How does a small protein hold on to a surface that mixes a strand edge, a helix with small nonpolar side chains, and loops flanked by arginines? Each calls for different chemistry. The target here is an FAD-dependent oxidoreductase from an unclassified Brevibacterium, possibly just one domain of it, and the binder is a 67-residue miniprotein. Every structure and binding outcome below is computed, not measured.

Target sequence: SCNDISGVPLLPLRQVWGEVIRLRAPETLAPLLTRTIRGLINGRPVYIVPRPDGELVLGATSREDGRPGTNAGGVHQLLRDAERLVPAILDCEITDITTRARPGSPDDVPIIGRIDPGCVVSTGFFRHGILLAPLGAGLTADLVCGSETSWAPPGALAAVGPDRFGPQTIHQPAQTIHQPAGSFT

Starting binder: GIRVYVLINKSTEDGNEEAFLSFIRMVSTLIRERAKLPITKFQTVPLDEENQDAVLEVTFKGPDDDQ

Co-folded model of the target and the binder:
Amino acid sequence: SCNDISGVPLLPLRQVWGEVIRLRAPETLAPLLTRTIRGLINGRPVYIVPRPDGELVLGATSREDGRPGTNAGGVHQLLRDAERLVPAILDCEITDITTRARPGSPDDVPIIGRIDPGCVVSTGFFRHGILLAPLGAGLTADLVCGSETSWAPPGALAAVGPDRFGPQTIHQPAQTIHQPAGSFT
Amino acid sequence: GIRVYVLINKSTEDGNEEAFLSFIRMVSTLIRERAKLPITKFQTVPLDEENQDAVLEVTFKGPDDDQ
Repeated sequence: SCNDISGVPLLPLRQVWGEVIRLRAPETLAPLLTRTIRGLINGRPVYIVPRPDGELVLGATSREDGRPGTNAGGVHQLLRDAERLVPAILDCEITDITTRARPGSPDDVPIIGRIDPGCVVSTGFFRHGILLAPLGAGLTADLVCGSETSWAPPGALAAVGPDRFGPQTIHQPAQTIHQPAGSFT
Repeated sequence: GIRVYVLINKSTEDGNEEAFLSFIRMVSTLIRERAKLPITKFQTVPLDEENQDAVLEVTFKGPDDDQ
């Protein structure tokens, strides 16, 4: 059978670690935000996303230092940058801080393509997730359906294609995965 | 039938599961809208609960299935 994860070739992805801070405003200040704010503070991107339950998501740092632990300096910088956008953010309760690796390609463009007849990949969205999501979703759907991509800019598939870095010459050892018992057809 | 697996890695730039799920829904909606063959099975299978990567399994009615 097709075990699509165990047969996937090694893609040229790197780990880009990032801190994200989750906050909740005091009742006297809620709602602090009703829409997402994005900013660029001294060249650093920052976003603050209000969620329906009243949580605020502040992110994100960007580190390629191979260190999965939450970086104190990064957290400090995010809070300082957020303060410049929303001064009242410093009155919020921090409810969680997460540090996660994001998959990034060598040119920071997503990797979207058909890697064999039964498998399409859509990954490497690292710093372009929200902005590229509609384009990425459309290209992914067209690859799955075998549709033409005339709605997209010329060359879009080549620009995101897994082959743009040179051929993947050899299957790599398969990743270990969990599969639900009912996922085979 | 013709089966296609779609491997989608979670983006952590937005820092929340809602953005990931929204992307999956968008892909799913577009596949259903653009399908050229009847879809006989469509499901989402979590690959790794720790990372919450997703596999979409789409099965289309193949040309031979009509024979």

Each step alters the parent, meaning the best design so far.

## Step 1: Position 31

Ile31, on the binder's helix, rests against target Ala141, Val144 and Cys145. After Ile31Met, how well is the binder predicted to bind? Probably less well than before.

Methionine reaches the same residues, but the binder shifts and loses hydrogen bonds to target Ser122 and Tyr47. The compact, branched isoleucine may seat the helix better, and it stays.

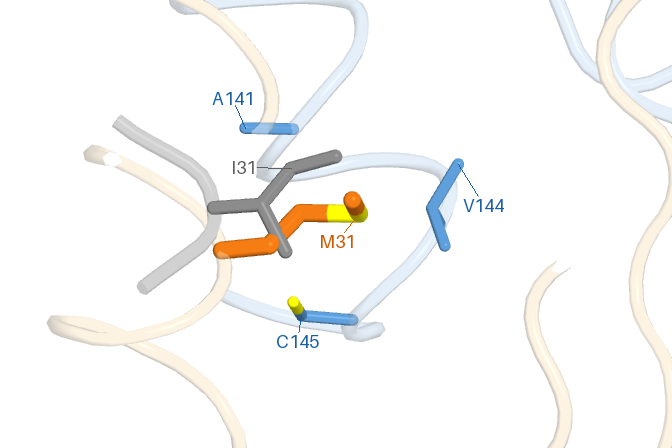
Ile31Met beside target Ala141, Val144 and Cys145, with the old side chain gray, the new one orange and target residues blue. Only one of the repeated predictions is pictured each time, with dashes for its possible hydrogen bonds; a bond that most other predictions lack is treated as absent in the text.

## Step 2: Position 7

Leu7, on the binder's first strand, contacts target Val8, Cys119 and Val121, and its backbone pairs with target Val120 and Ser122. In which direction does Leu7Glu push predicted binding? Nowhere much, so the parent stands.

The pose moves and the side-chain packing disappears, but the backbone hydrogen bonds survive, suggesting that they matter more here.

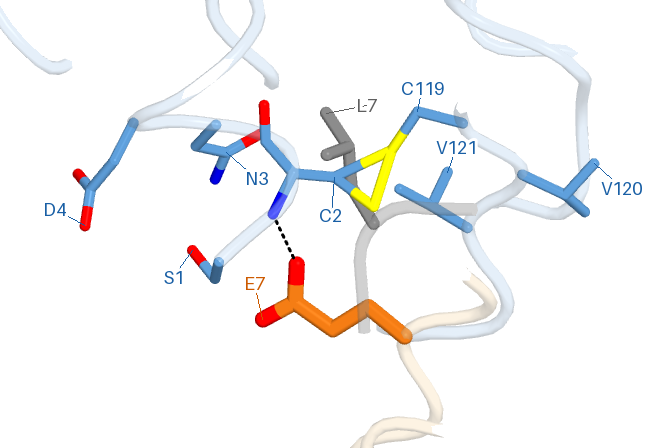
Leu7Glu with target Cys119, Val120, Val121 and the first residues of the target chain.

## Step 3: Positions 47 and 60

On the binder's other strands, Leu47 touches target Ile5 and Phe60 touches target Val144. Is the variant with Leu47Lys and Phe60Met a weaker or stronger partner in the prediction? Apparently neither, and both are dropped.

In a shifted pose, lysine finds no lasting partner and methionine only grazes Val144. Neither original contact seems essential.

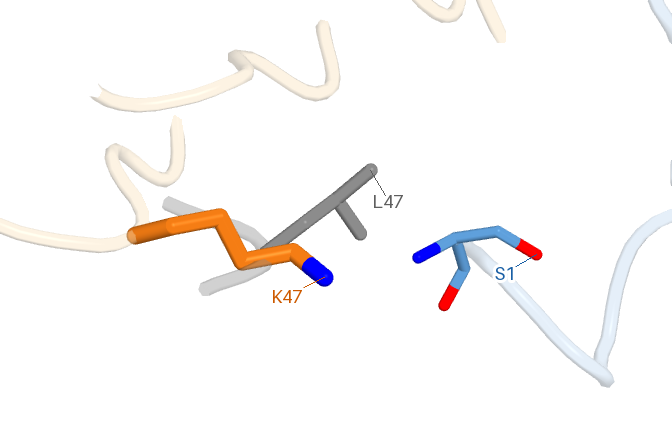
Leu47Lys near target Ser1, with the old binder laid onto the new pose.

## Step 4: Position 6

Val6, on the binder's first strand, only brushes target Val120, Thr140 and Val144. Would the Val6Ile variant be preferred over the parent? No; neither is expected to bind better.

The extra carbon brings firmer contact with both target valines, evidently too small a gain to matter.

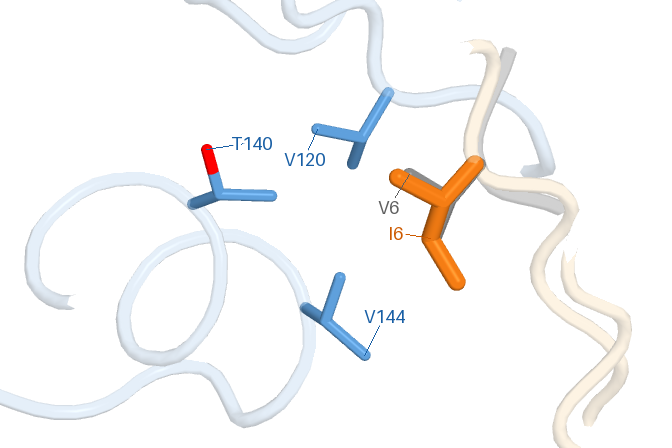
Val6Ile among target Val120, Thr140 and Val144.

## Step 5: Position 60

The parent's Phe60 lies against target Val144. Does Phe60Arg show enhanced predicted affinity? No, diminished, so phenylalanine stays.

Arginine hydrogen-bonds to the backbone of Val144, but the binder moves and its strand pairing changes, with Leu7 losing its backbone link to target Val120. Since methionine was tolerated in step 3, the trouble may be a charge beside this nonpolar patch.

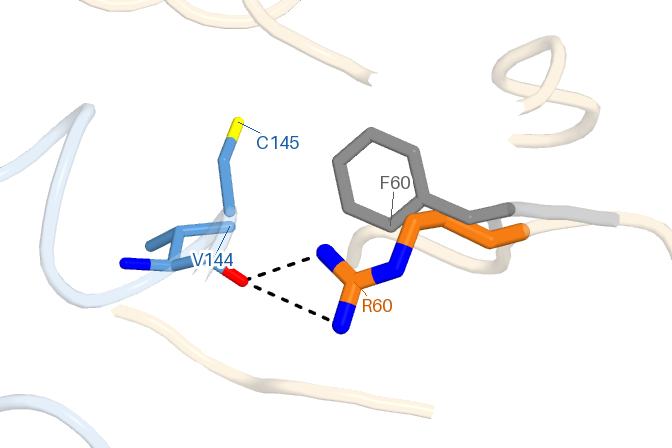
Phe60Arg next to target Val144 and Cys145.

## Step 6: Position 8

Ile8, on the binder's first strand, makes only glancing contact with target Ser122. What binding is expected after Ile8Met? Probably about the same as before, and the parent is unchanged.

Methionine is just as distant, so this side chain likely contributes little to the interface.

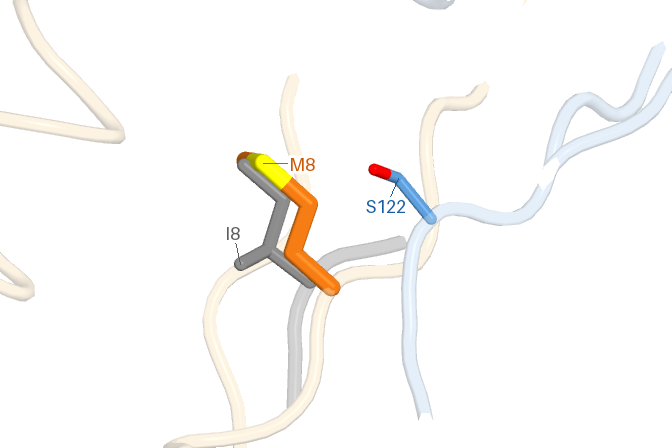
Ile8Met near target Ser122.

## Step 7: Positions 10 and 35

Lys10, ending the binder's first strand, skims target Pro103, while Ala35, in a loop, skims target Cys145. Which way do Lys10Ile and Ala35Ser together move predicted binding? Upward, and this variant becomes the parent.

The binder repositions, with Ile10 against target Phe125 and Thr12 against target Ile130. Ser35 remains marginal. Nonpolar contact with the aromatic ring is a plausible cause, though the two substitutions are never tested apart.

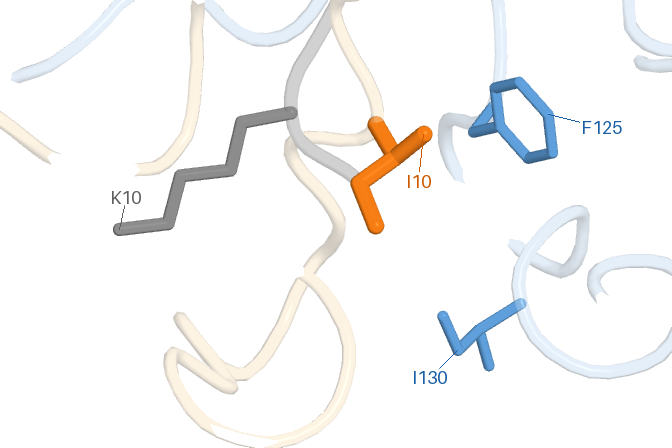
Lys10Ile with target Phe125 and Ile130, the old binder laid onto the new pose.

## Step 8: Position 14

Asp14, in the binder loop after that strand, forms a salt bridge with target Arg38. It also leans on target Tyr47 and hydrogen-bonds to it through the backbone. Is Asp14Glu modelled as a weaker or stronger partner? Neither, it appears, so aspartate remains.

Glutamate preserves all these interactions, presumably because the loop accommodates either length of acid.

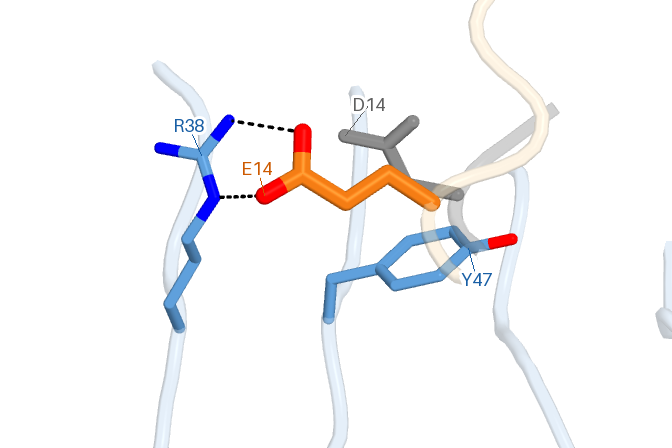
Asp14Glu with target Arg38 and Tyr47.

## Step 9: Position 11

Ser11, in the same binder loop, lies against target Arg102. Would the prediction favor Ser11Val over the parent? No; neither binds better, and serine stays.

Valine adds contact with target Pro103, but the binder's Asp14 loses its salt bridge to target Arg38. The gain and loss may cancel.

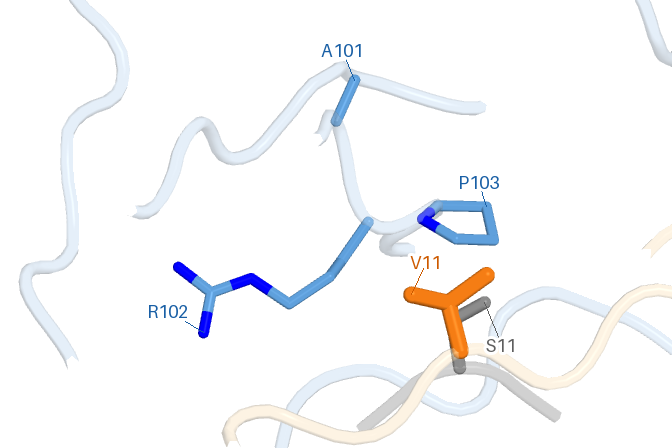
Ser11Val beside target Ala101, Arg102 and Pro103.

## Step 10: Position 46

Pro46, on the binder's second strand, has no consistent contact with the target. Does Pro46Lys enhance computed affinity? Yes, and it is carried forward.

Lysine has no regular partner either, so direct contacts do not explain the result. The binder's loop does rearrange: Thr12 meets target Phe125, Glu13 pairs backbones with target Phe126, and Asp14 trades its salt bridge with target Arg38 for a backbone hydrogen bond. Proline lacks an amide hydrogen, and replacing it may let the binder's sheet settle differently.

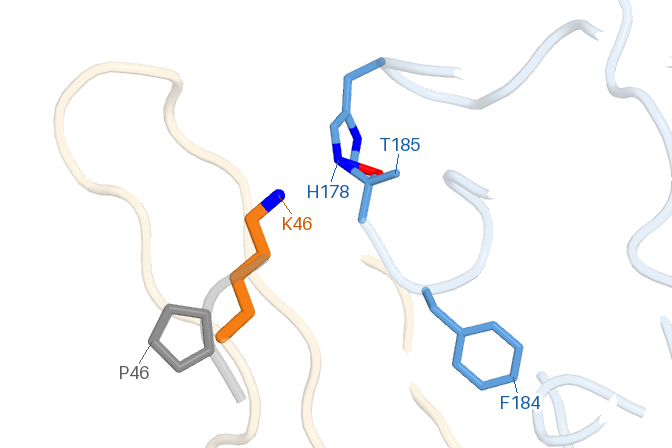
Pro46Lys with target His178, Phe184 and Thr185.

## Step 11: Positions 7 and 31

The binder's Leu7 now touches target Cys119 and Val121, and Ile31 still meets target Ala141, Val144 and Cys145. After Leu7Lys and Ile31Leu, how well should the binder bind? Probably less well than before, so both are discarded.

Lysine keeps only the backbone pairing, and leucine no longer reaches Cys145. Steps 1 and 2 cast more suspicion on position 31, but either could be responsible.

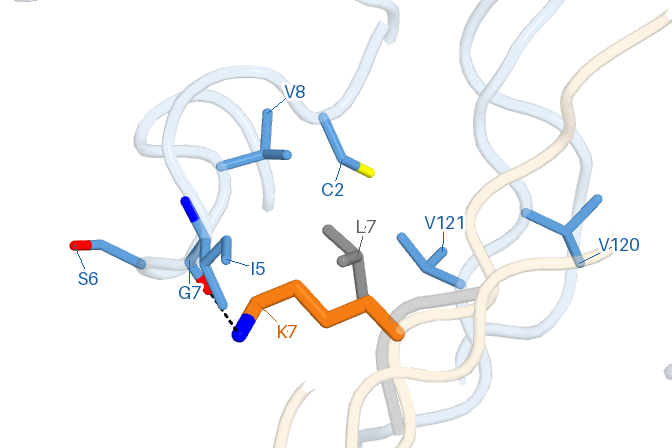
Leu7Lys near target Cys2, Ile5, Val8, Val120 and Val121.

## Step 12: Positions 10 and 11

The binder's Ile10 sits against target Phe125, and Ser11 against target Arg102. Where do Ile10Tyr and Ser11Glu push predicted binding? Downward, leaving the parent in place.

Tyrosine extends to target Ala133 and hydrogen-bonds to the backbone of target Gly129, while glutamate forms a salt bridge with target Arg100. However, the binder's Thr12 and Asp14 lose contact with target Phe125 and Ile130, respectively. The larger pair may displace the loop, at a cost the new bonds cannot repay.

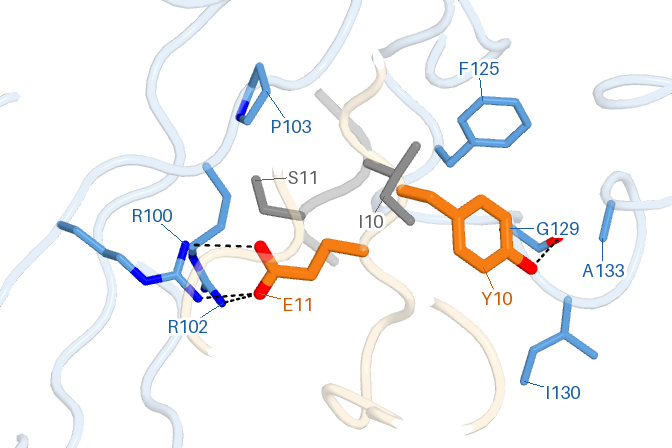
Ile10Tyr and Ser11Glu among target Arg100, Arg102, Phe125, Gly129 and Ala133.

## Step 13: Position 30

Leu30, on the binder's helix, contacts target Ala141. Is Leu30Ile expected to be a weaker or stronger partner? Apparently neither, so leucine is retained.

Isoleucine covers the same alanine, although the binder's Arg34 loses its hydrogen bond to target Gly138. Either nonpolar shape seems adequate.

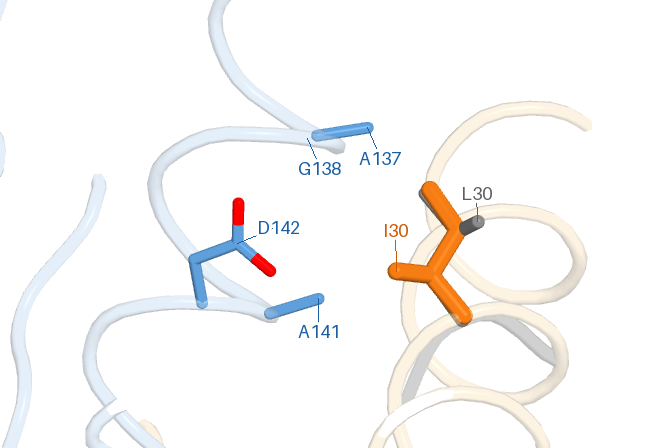
Leu30Ile facing target Ala137, Gly138, Ala141 and Asp142.

## Step 14: Positions 5 and 23

The binder's Tyr5 touches target Asn3 and pairs backbones with target Gly118 and Val120. Phe23, on the binder's helix, covers target Phe125, Ala133, Gly136 and Ala137. Would a variant with Tyr5Gln and Phe23Asn be preferred? No, the parent is predicted to bind better and stays.

Glutamine preserves the strand pairing, while asparagine offers only a hydrogen bond to the backbone of Ala133. Losing the broad nonpolar cover of Phe23 is the likelier cause, though it is not isolated.

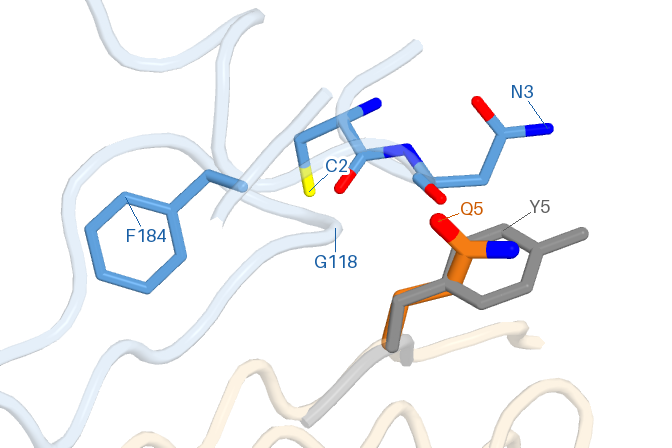
Tyr5Gln near target Cys2, Asn3, Gly118 and Phe184.

## Step 15: Position 12

Thr12, in the binder's loop, lies against target Phe125 and Gly129. Does Thr12Val show enhanced affinity in the prediction? Yes, and it becomes the parent.

Valine settles on target Ile130. The binder's Ile10 now also reaches target Gly129 and Ala133, and Ser11 pairs backbones with Gly129, while Glu13 lets go of target Phe126. Swapping a hydroxyl for a methyl probably suits this nonpolar spot without adding bulk.

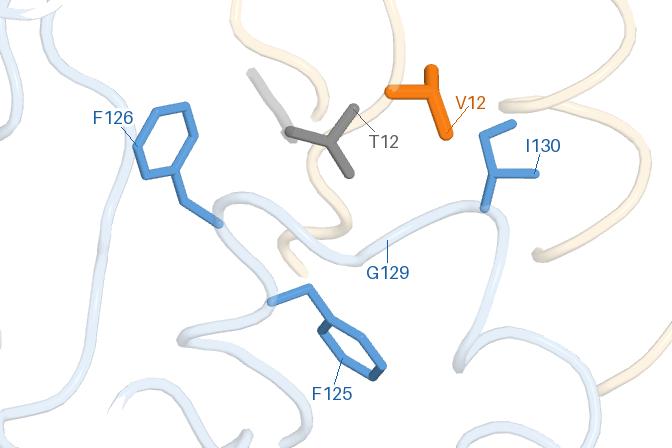
Thr12Val with target Phe125, Phe126, Gly129 and Ile130.

## Step 16: Position 14

The binder's Asp14 now touches target Val20, forms a salt bridge with target Arg100 and keeps its backbone bond to target Tyr47. After Asp14Tyr, how well is the binder expected to bind? Probably about as well as before, so aspartate stays.

Tyrosine spreads over target Val20, Ala60, Arg100 and Arg102, and the binder's Glu50 takes up a salt bridge with Arg100. That may compensate for the lost acid.

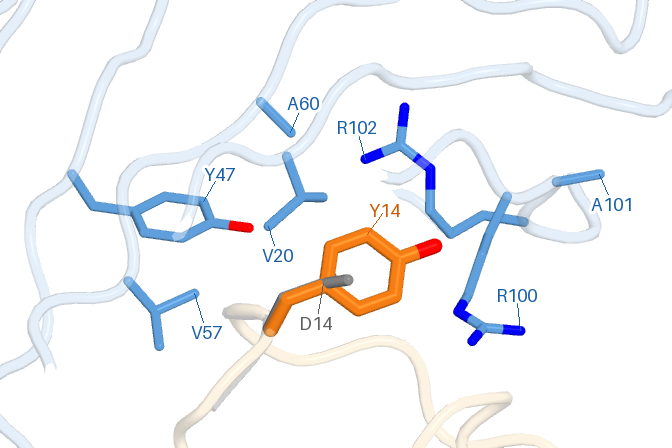
Asp14Tyr among target Val20, Tyr47, Ala60, Arg100 and Arg102.

## What does this target want?

The best design comes from step 15 and carries Lys10Ile, Thr12Val, Ala35Ser and Pro46Lys. It is predicted to bind far better than the starting design, with a confidently modelled interface.

Its sequence: GIRVYVLINISVEDGNEEAFLSFIRMVSTLIRERSKLPITKFQTVKLDEENQDAVLEVTFKGPDDDQ

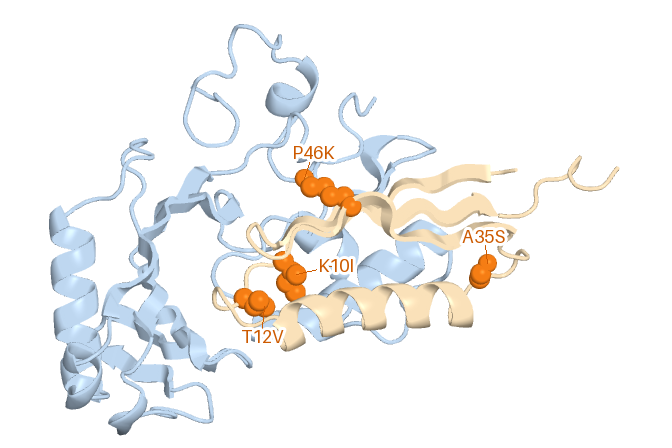
The final complex, with the target pale blue, the binder pale orange and side chains that differ from the start as orange spheres.

The predictions favor a binder strand whose residues 5, 7 and 9 pair backbones with target Gly118, Val120 and Ser122. Side chains at binder positions 6 to 8 have some freedom. Beyond them, the favored design places branched nonpolar residues at 10 and 12, against target Phe125 and Ile130.

On the binder's helix, the predictions favor keeping Phe23, Met26, Val27, Leu30 and Ile31 over the nonpolar face running from target Ala133 to Cys145, with Arg34 meeting target Asp142. At the rim, the binder's Glu13, Asp14 and Glu17 pair with target Arg38, Arg100 and Arg51, although position 14 also accepts tyrosine. Away from the contacts, lysine is preferred to proline at 46.

The predictions disfavor methionine at 31 and arginine at 60. Less certainly, because they were tested in pairs, they argue against leucine at 31, a small polar residue at 23, and larger side chains at 10 and 11 together. Extra contacts alone do not reliably improve predicted binding.